# Shaping a nanobody against YafQ

The target is YafQ from Pseudomonadota, an mRNA interferase, or toxin that cleaves messenger RNA.

Target sequence: MARSVSLTNQFKRDIKKQAVQLATPQWIEVMNCLINALPMPAKYHNHPLKGEWVGCMDCHIKPDLVLIYEFDGDDELILHRLGSHSELSIA

Starting nanobody: QVQLVESGGGLVQAGGSLRLSCAASGRTVIIYVMGWFRQAPGKERDIVAAIFSVIDFIYYADSVKGRFTISRDNAKNTVYLQMNSLKPEDTAVYYCNASFKDEDGGTPIESWGQGTQVTVSS

Modelled complex:
């Protein structure tokens, strides 16, 4: 039961700045877990967001590299943002 | 283990072309990322181009956009880098990199090739 992946326009802009980070074991492990519905290791601090991001999740791929994502039903993973805490204006 | 075997490097004059190949061999794996990095003497290893298969995205460094093309033959688990309009500043050791998941399960892992020298003379 693998999820299909959708990228928002903002994510596409974010990823161009972070491309080196996507060729790392951390990115691959996170994506494997999200795509295949596997438990996320605790070191990634995966947690739900509130406020304007309600319904989305925050995942710390690295201490200052955050992925904001959302599931749409059982079969779609939506990637919203990728960047530092300050770039994404989150806690 | 999965082994990455690069080929296609060499010496070429500025303005010339080379095609690098990287074949993944060994156990059956699910490949998440395949791509090319390069390292010039005294410099850090930098990403050149990569195919991020699971998000359906192809990346090129700004310095090679329009000159290099990355492609993949999924049946052969092989990635290619077509390098056109080569410049002396493209001189580096080029490394193939793949990140994959073993079909037997387990944590995704990363593998590097041994590197192939590309030298562009003026």
């Amino acid at each position: 039961m693998a999820r299909s992946v959708s990228l928002t326009n903002q994510f596409k802009r974010d990823i161009k700045k972070q491309a080196v980070q996507l060729a790392t074991p951390q990115w691959i492990e996170v994506m494997n877990c999200l795509i295949n519905a596997l438990p996320m290791p605790a070191k990634y601090h995966n947690h739900p967001l509130k406020g304007e991001w309600v319904g989305c999740m925050d995942c710390h791929i690295k201490p200052d590299l955050v992925l904001i994502y959302e599931f749409d039903g059982d079969d779609e993973l939506i990637l919203h943002r990728l960047g530092s805490h300050s770039e994404l204006s989150i806690a | 283990q999965v082994q990455l075997v690069e080929s296609g490097g060499g010496l070429v004059q500025a303005g010339g072309s080379l095609r690098l190949s990287c074949a993944a061999s060994g156990r059956t794996v699910i490949i998440y990322v395949m791509g090319w990095f390069r390292q010039a003497p005294g410099k850090e290893r930098d990403i050149v181009a990569a195919i991020f298969s699971v998000i359906d995205f192809i990346y090129y460094a700004d310095s090679v956009k329009g000159r290099f093309t990355i492609s993949r033959d999924n049946a052969k688990n092989t990635v290619y880098l077509q390098m056109n309009s080569l410049k002396p500043e493209d001189t580096a050791v080029y490394y193939c990199n793949a990140s994959f998941k073993d079909e037997d399960g387990g944590t995704p892992i990363e593998s590097w090739g041994q590197g192939t020298q590309v030298t562009v003379s003026s």

The site is largely helical, running from the target's Phe11 to Asn36, with a loop at Ala23 and Thr24 and strand residues Val5, Leu7 and Leu79 alongside. Numbering is sequential along each chain, not by an antibody scheme.

All structures and effects here come from computation, not from experiment. Each variant mutates the binder and is compared with the template, the best design so far.

## V33T + V54M

What happens when threonine replaces valine in CDR1 and methionine replaces valine in CDR2?

Result: The modelled interface improves greatly, and this variant becomes the template. Val54 reached only the target's Ile35, whereas the long, flexible Met54 lies across Ile28, Met31, Asn32 and Ile35. Position 33 goes from grazing the target's Leu22 to packing on Ala23. Broader nonpolar coverage plausibly outweighs the binder's lost hydrogen bond from Tyr32 to the target's Asn32, though neither mutation is tested alone.

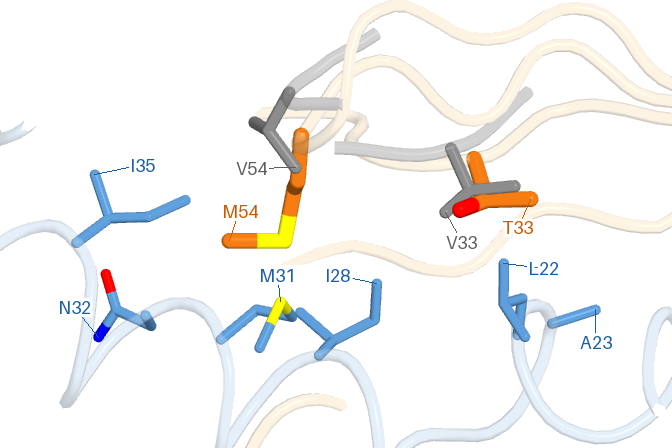
V54M and V33T near the target's Leu22, Ala23, Ile28, Met31, Asn32 and Ile35, with old side chains gray, new ones orange and target residues blue. Here and below, any dashes link polar atoms that lie close in one sampled model; some don't hold up in repeat predictions, and the text doesn't count them.

## F57Y

Does a hydroxyl on this CDR2 ring matter?

Result: The mutation is predicted to be harmless, and the template stays. Phe57 packs against the target's Leu7, Lys12 and Ile15. Tyr57 keeps only Ile15, but the binder's Phe52 gains contact with Ala23, which may compensate.

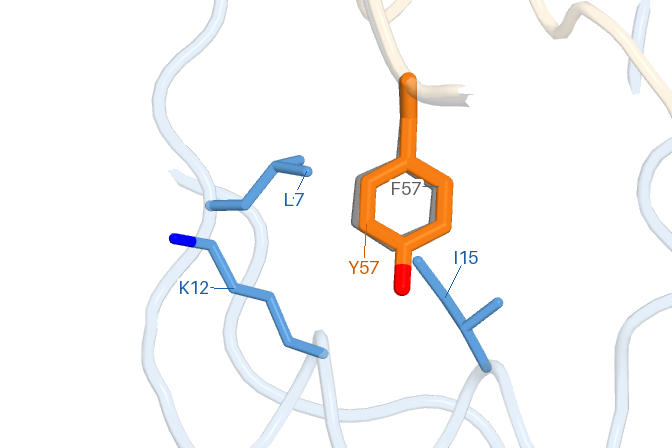
F57Y beside the target's Leu7, Lys12 and Ile15.

## T33N + I55L

How does an amide in CDR1 fare alongside an isomer swap in CDR2?

Result: This variant is predicted to bind far more weakly. Asn33 trades packing on the target's Ala23 for a hydrogen bond to the Leu22 backbone. Leu55 leaves the target's strand residues Val5 and Leu7 for Leu22 and Trp27. Leucine branches farther from the backbone than isoleucine, so shape may matter here, but either mutation could be responsible.

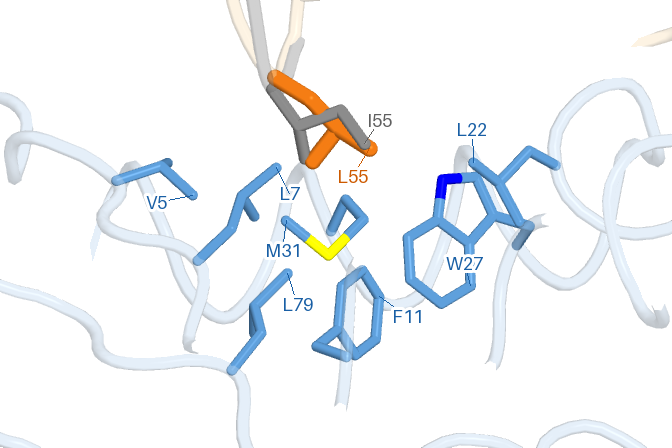
I55L among the target's Val5, Leu7, Leu22 and Trp27.

## Y32Q

Can glutamine stand in for this CDR1 tyrosine?

Result: The modelled interface deteriorates. Both side chains pack on the target's Ile28, and the binder's Lys101 even gains a hydrogen bond to the target's Asn32. The contacts do not explain the decline.

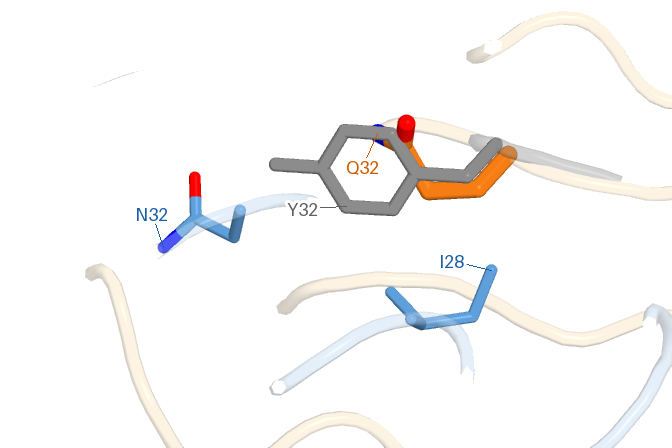
Y32Q near the target's Ile28 and Asn32.

## Y32S + T33S + M54F + F57E

What do two serines in CDR1 do, combined with a new ring and an acid in CDR2?

Result: Together they are predicted to be very harmful. Ser32 and Phe54 keep their predecessors' partners, but Ser33 only skims the target's Ala23. Glu57 retains the target's Leu7 while losing Lys12 and Ile15, and the binder's Ile55 loses Val5. Putting a charge on a largely nonpolar patch is one likely cost.

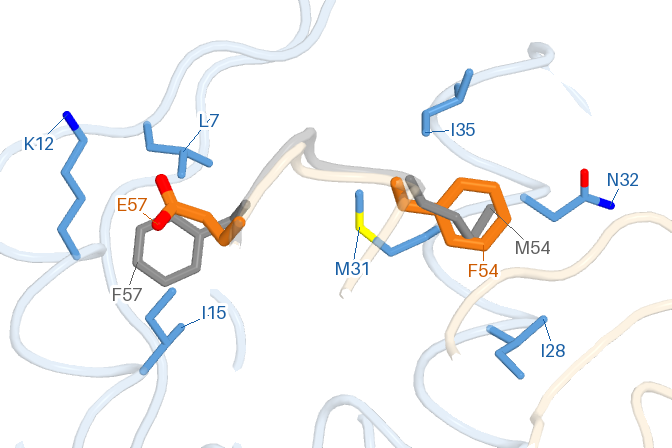
M54F and F57E with the target's Leu7, Lys12, Ile15, Ile28, Met31, Asn32 and Ile35.

## I55A + T107I

What follows from shortening a CDR2 side chain and making a CDR3 one more hydrophobic?

Result: The modelled interface deteriorates sharply, and the binder can no longer be placed reliably. In the template, Ile55 packs on the target's Val5 and Leu7, while Thr107 just brushes Glu29. Alanine's short reach is the likelier cause, though that is an inference.

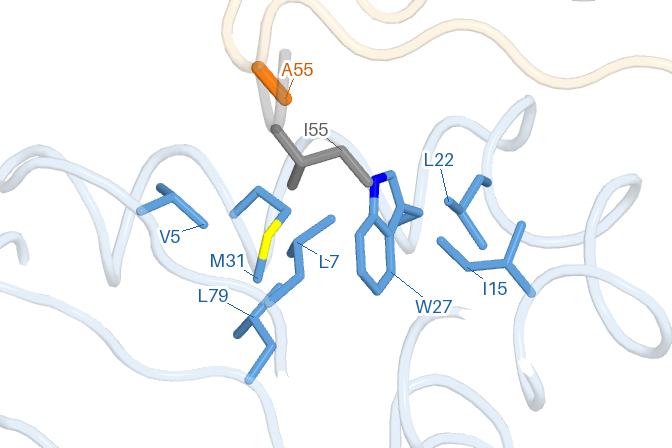
I55A overlaid on the template's pose, near the target's Val5, Leu7 and Trp27.

## S99V

How does valine compare with serine at this CDR3 position?

Result: The variant is predicted to bind more tightly and becomes the template. Ser99 touched the target's Ile28 and hydrogen-bonded to the Ala23 backbone. Val99 gives up that bond but packs on Ala23, Thr24 and Ile28, suggesting that compact nonpolar contact is worth more here. At the target's Ala23, the binder's Phe52 also takes over from Thr33.

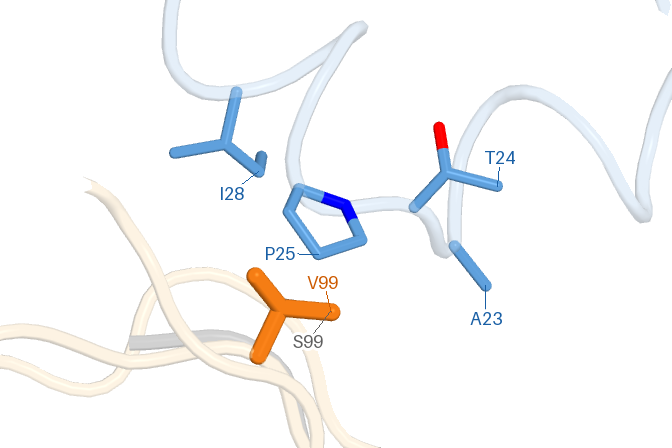
S99V beside the target's Ala23, Thr24, Pro25 and Ile28.

## Y59V + N97Y

What if CDR2 gives up a tyrosine and CDR3 acquires one?

Result: Predicted binding is much weaker. Val59 still meets the target's Ala19, and Tyr97 packs on Ala23 and bonds to its backbone, where Asn97 hardly reached. However, the binder's Ile55 loses the target's Val5, and Val99 loses Thr24. The new ring may nudge the binder out of position, or the old one may be missed.

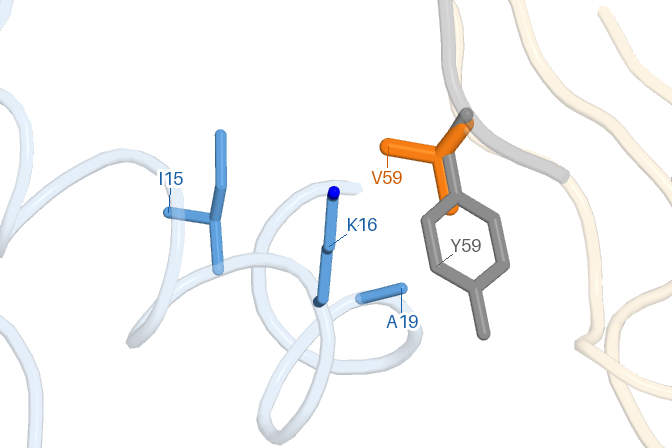
Y59V near the target's Ile15, Lys16 and Ala19.

## Y32W + F57A + N97G + P108S

How does the binder respond to a larger CDR1 ring and reduced side chains in CDR2 and CDR3?

Result: The combination is predicted to be severely harmful, and no dependable binding arrangement emerges. It removes the Phe57 ring from the target's Leu7, Lys12 and Ile15, and the Pro108 ring from Pro25, Ile28 and Glu29. Losing both could loosen the complex, but the other mutations may contribute.

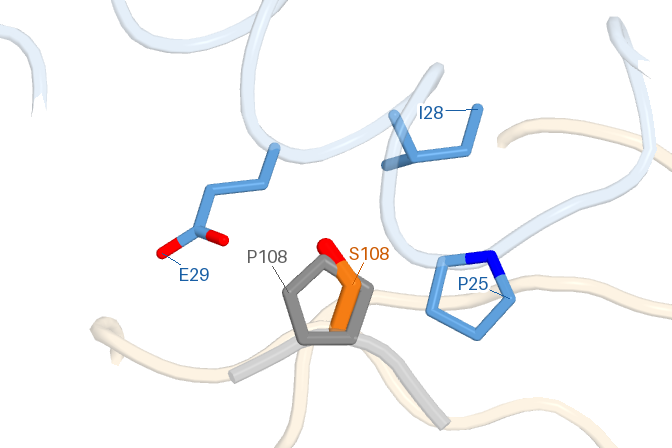
P108S with the target's Pro25, Ile28 and Glu29.

## V29F + Y32P + E103L + I109F

What do these hydrophobic substitutions in CDR1 and CDR3 achieve?

Result: The modelled interface is about as good as before, so the template stays. Binder positions 29 and 103 make no lasting contact, and 109 still only skirts the target's Pro25. Pro32 packs on the target's Ile28 as tyrosine did, so an aromatic ring seems dispensable there in this context.

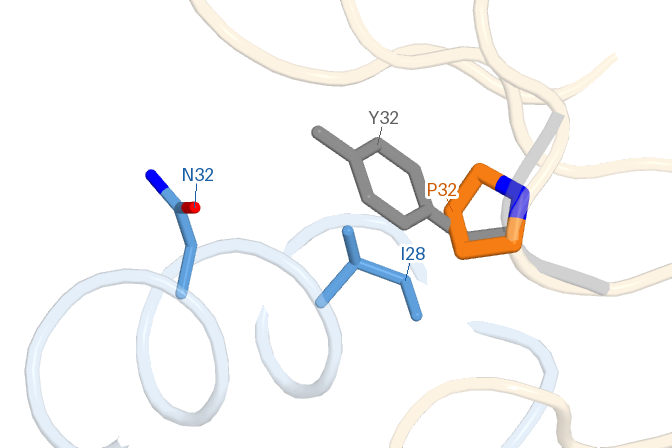
Y32P near the target's Ile28 and Asn32.

## I30R + Y32G + F100T + K101L

What comes of adding arginine and glycine to CDR1, and threonine and leucine to CDR3?

Result: The set is predicted to be helpful and is carried forward as the template. Arg30 hydrogen-bonds to the target's Asn32, where Ile30 had no steady partner. Gly32 nearly lets go of the target's Ile28, while Leu101 packs on both Ile28 and Asn32, which Lys101 only grazed. Leucine may be using space that tyrosine vacates. Thr100 stays off the interface, and the binder's Thr33 regains the target's Ala23 and bonds to the Leu22 backbone. No single mutation can take the credit.

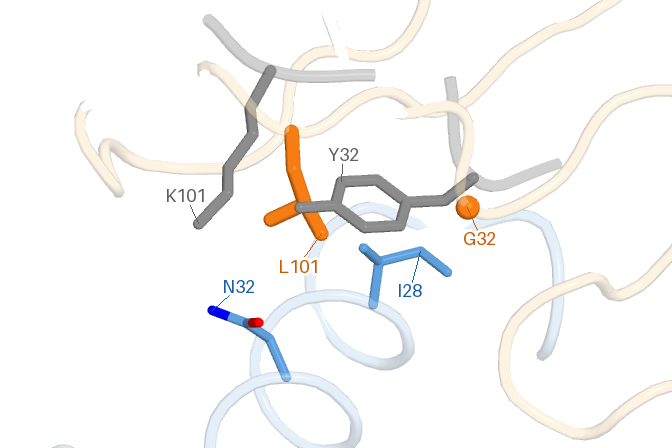
K101L and Y32G beside the target's Ile28 and Asn32.

## T33V + F57Y + Y59V + V99W

How does tryptophan in CDR3 fare with valine restored in CDR1 and two CDR2 changes?

Result: The modelled interface deteriorates badly. Tyr57 and Val59 keep their partners, and Trp99 adds the target's Pro25 and a bond to the Ala23 backbone. But Val33 cannot hydrogen-bond to the target's Leu22, and the binder's framework pulls away: Phe37 loses Val20 and Ala23, and Ile47 loses Ala19. The bulky tryptophan may prop the surfaces apart.

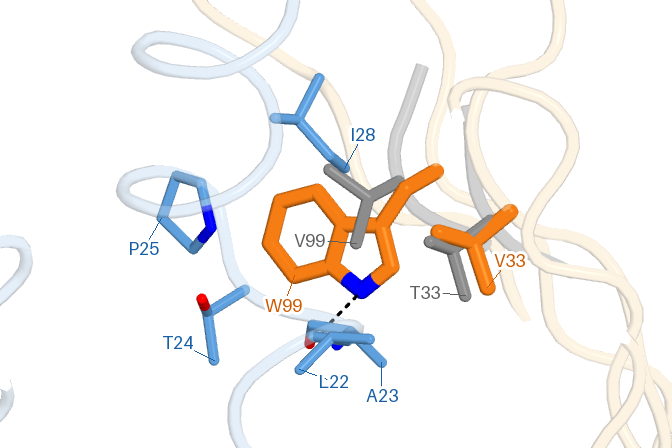
V99W and T33V with the target's Leu22, Ala23, Thr24, Pro25 and Ile28.

## F57Y

What does this CDR2 tyrosine do alone in the current template?

Result: Predicted binding is essentially unchanged, and Phe57 is kept. Tyr57 holds the target's Leu7 and Ile15 but loses Lys12. Either ring appears to serve, with no evident benefit from the hydroxyl.

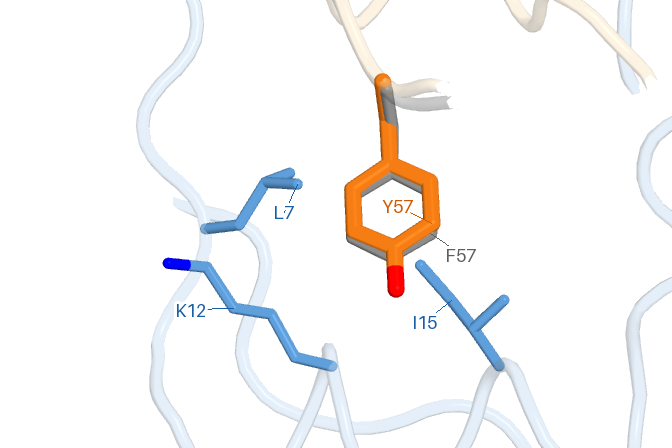
F57Y near the target's Leu7, Lys12 and Ile15.

## V99I

Does one more carbon at this CDR3 position make a difference?

Result: The mutation is predicted to be harmless but brings no clear gain, so valine stays. Ile99 keeps the target's Ala23, Thr24 and Ile28 and adds Pro25. Valine apparently already supplies the useful packing.

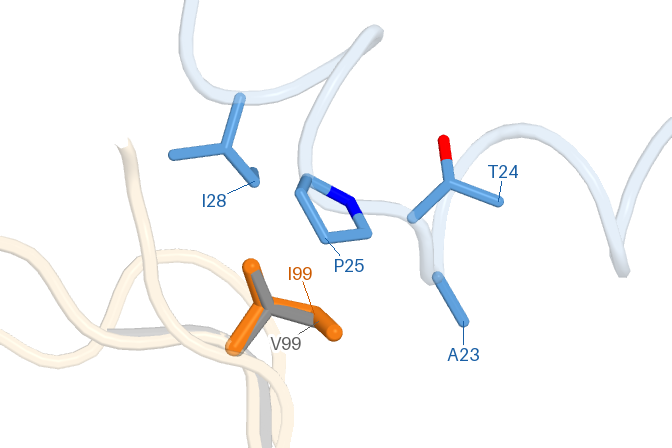
V99I beside the target's Ala23, Thr24, Pro25 and Ile28.

## T33I + T107R

What is the effect of isoleucine in CDR1 with arginine in CDR3?

Result: This variant is predicted to bind more weakly. Ile33 adds contact with the target's Ile28 but lacks the hydroxyl that bonded to the Leu22 backbone, and the binder's Val99 loses Ala23, perhaps through crowding. Arg107 forms no lasting salt bridge to the target's Glu29, which Thr107 lightly touched.

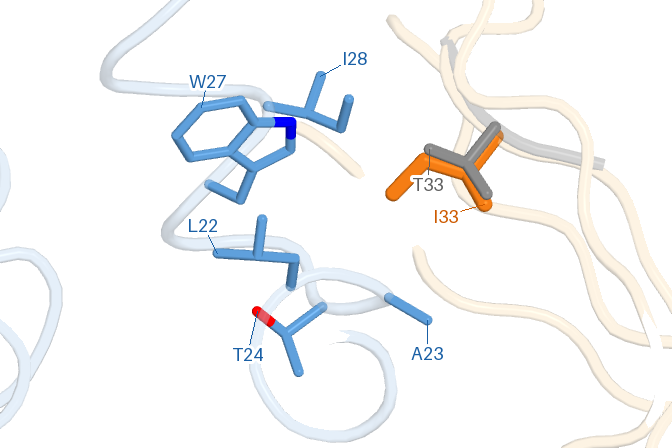
T33I among the target's Leu22, Ala23, Trp27 and Ile28.

## G32K + F52L + V99H + L101F

What happens with lysine in CDR1, leucine in CDR2 and two new rings in CDR3?

Result: These mutations are predicted to do substantial harm. Lys32 finds no steady partner, and Leu52 keeps the target's Leu22 but loses Ala19. His99 extends to the target's Pro25 and bonds to the Ala23 backbone, while Phe101 adds Glu29. Meanwhile, the binder's Thr33 loses its hydrogen bond and Phe37 loses the target's Val20. As with tryptophan, a ring at 99 may disturb the neighboring fit.

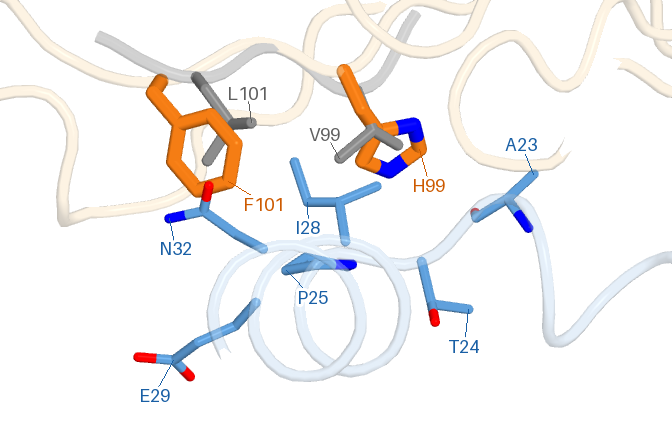
V99H and L101F with the target's Ala23, Thr24, Pro25, Ile28, Glu29 and Asn32.

## R30T + F52V

How do smaller, branched side chains fare at these CDR1 and CDR2 positions?

Result: The modelled interface deteriorates. Thr30 loses arginine's hydrogen bond to the target's Asn32, although the binder's Gly105 backbone supplies another. Val52 keeps the target's Leu22 but exchanges Ala19 for Trp27, and the binder's Phe57 slips off Leu7 and Lys12. The Phe52 ring may help seat CDR2, though its effect is not isolated.

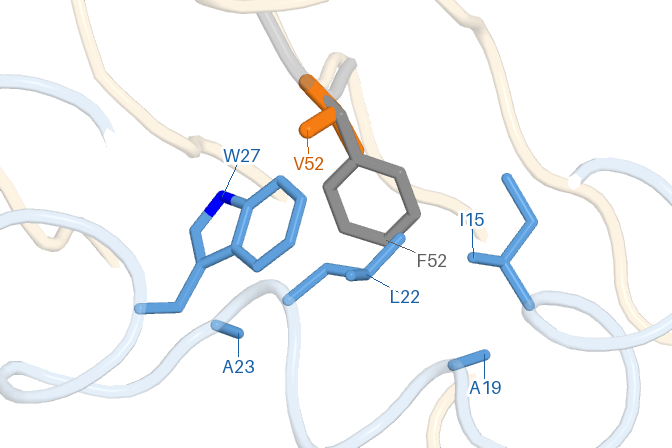
F52V near the target's Ala19, Leu22 and Trp27.

## D56N + E103G

Does removing an acid from both CDR2 and CDR3 matter?

Result: Predicted binding stays about level, and the template is retained. Neither position makes steady contact with the target before or after, which probably explains the indifference.

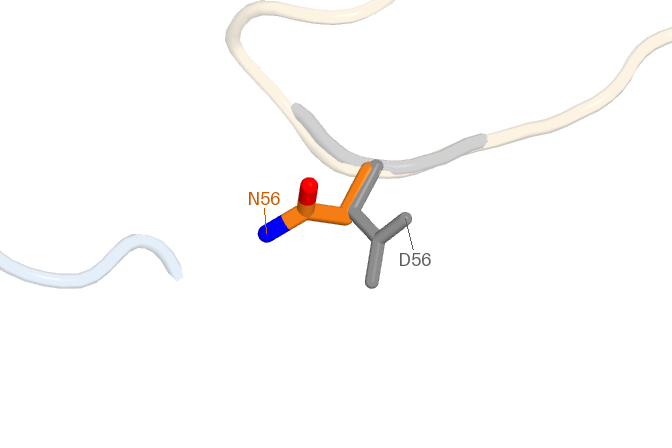
D56N, with no target residue close enough to be drawn.

## The final design

The best design carries I30R + Y32G + V33T + V54M + S99V + F100T + K101L. Its modelled interface is confident and far better than the starting one.

Final sequence: QVQLVESGGGLVQAGGSLRLSCAASGRTVRIGTMGWFRQAPGKERDIVAAIFSMIDFIYYADSVKGRFTISRDNAKNTVYLQMNSLKPEDTAVYYCNAVTLDEDGGTPIESWGQGTQVTVSS

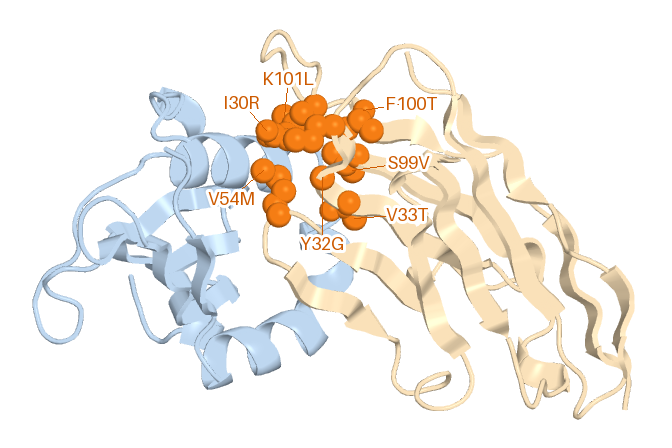
The final complex, with the target pale blue, the binder pale orange and side chains that differ from the start as orange spheres.

## What YafQ wants from a binder

The predictions favor broad nonpolar coverage with a few well-placed hydrogen bonds. In CDR2, they favor Met54 along the target's helix from Ile28 to Ile35, Ile55 against Val5, Leu7 and Trp27, Phe52 over Ala19 and Leu22, and phenylalanine or tyrosine at 57 against Leu7 and Ile15. The binder's Tyr59 and framework residues Phe37 and Ile47 together cover the target's Ala19, Val20 and Ala23.

In CDR3, the favored arrangement has valine or isoleucine at 99 beside the target's Ala23 and Thr24, with Leu101 and Pro108 on Ile28. In CDR1, Thr33 bonds to the target's Leu22 backbone and Arg30 to its Asn32, with glycine at binder position 32 in this combination.

The predictions argue against rings at binder positions 97 or 99, smaller or charged side chains at 52, 55 or 57, and replacing Thr33, although this evidence comes from combined mutations. Changes away from the interface offer little, and a new contact is a poor bargain if established packing is lost with it.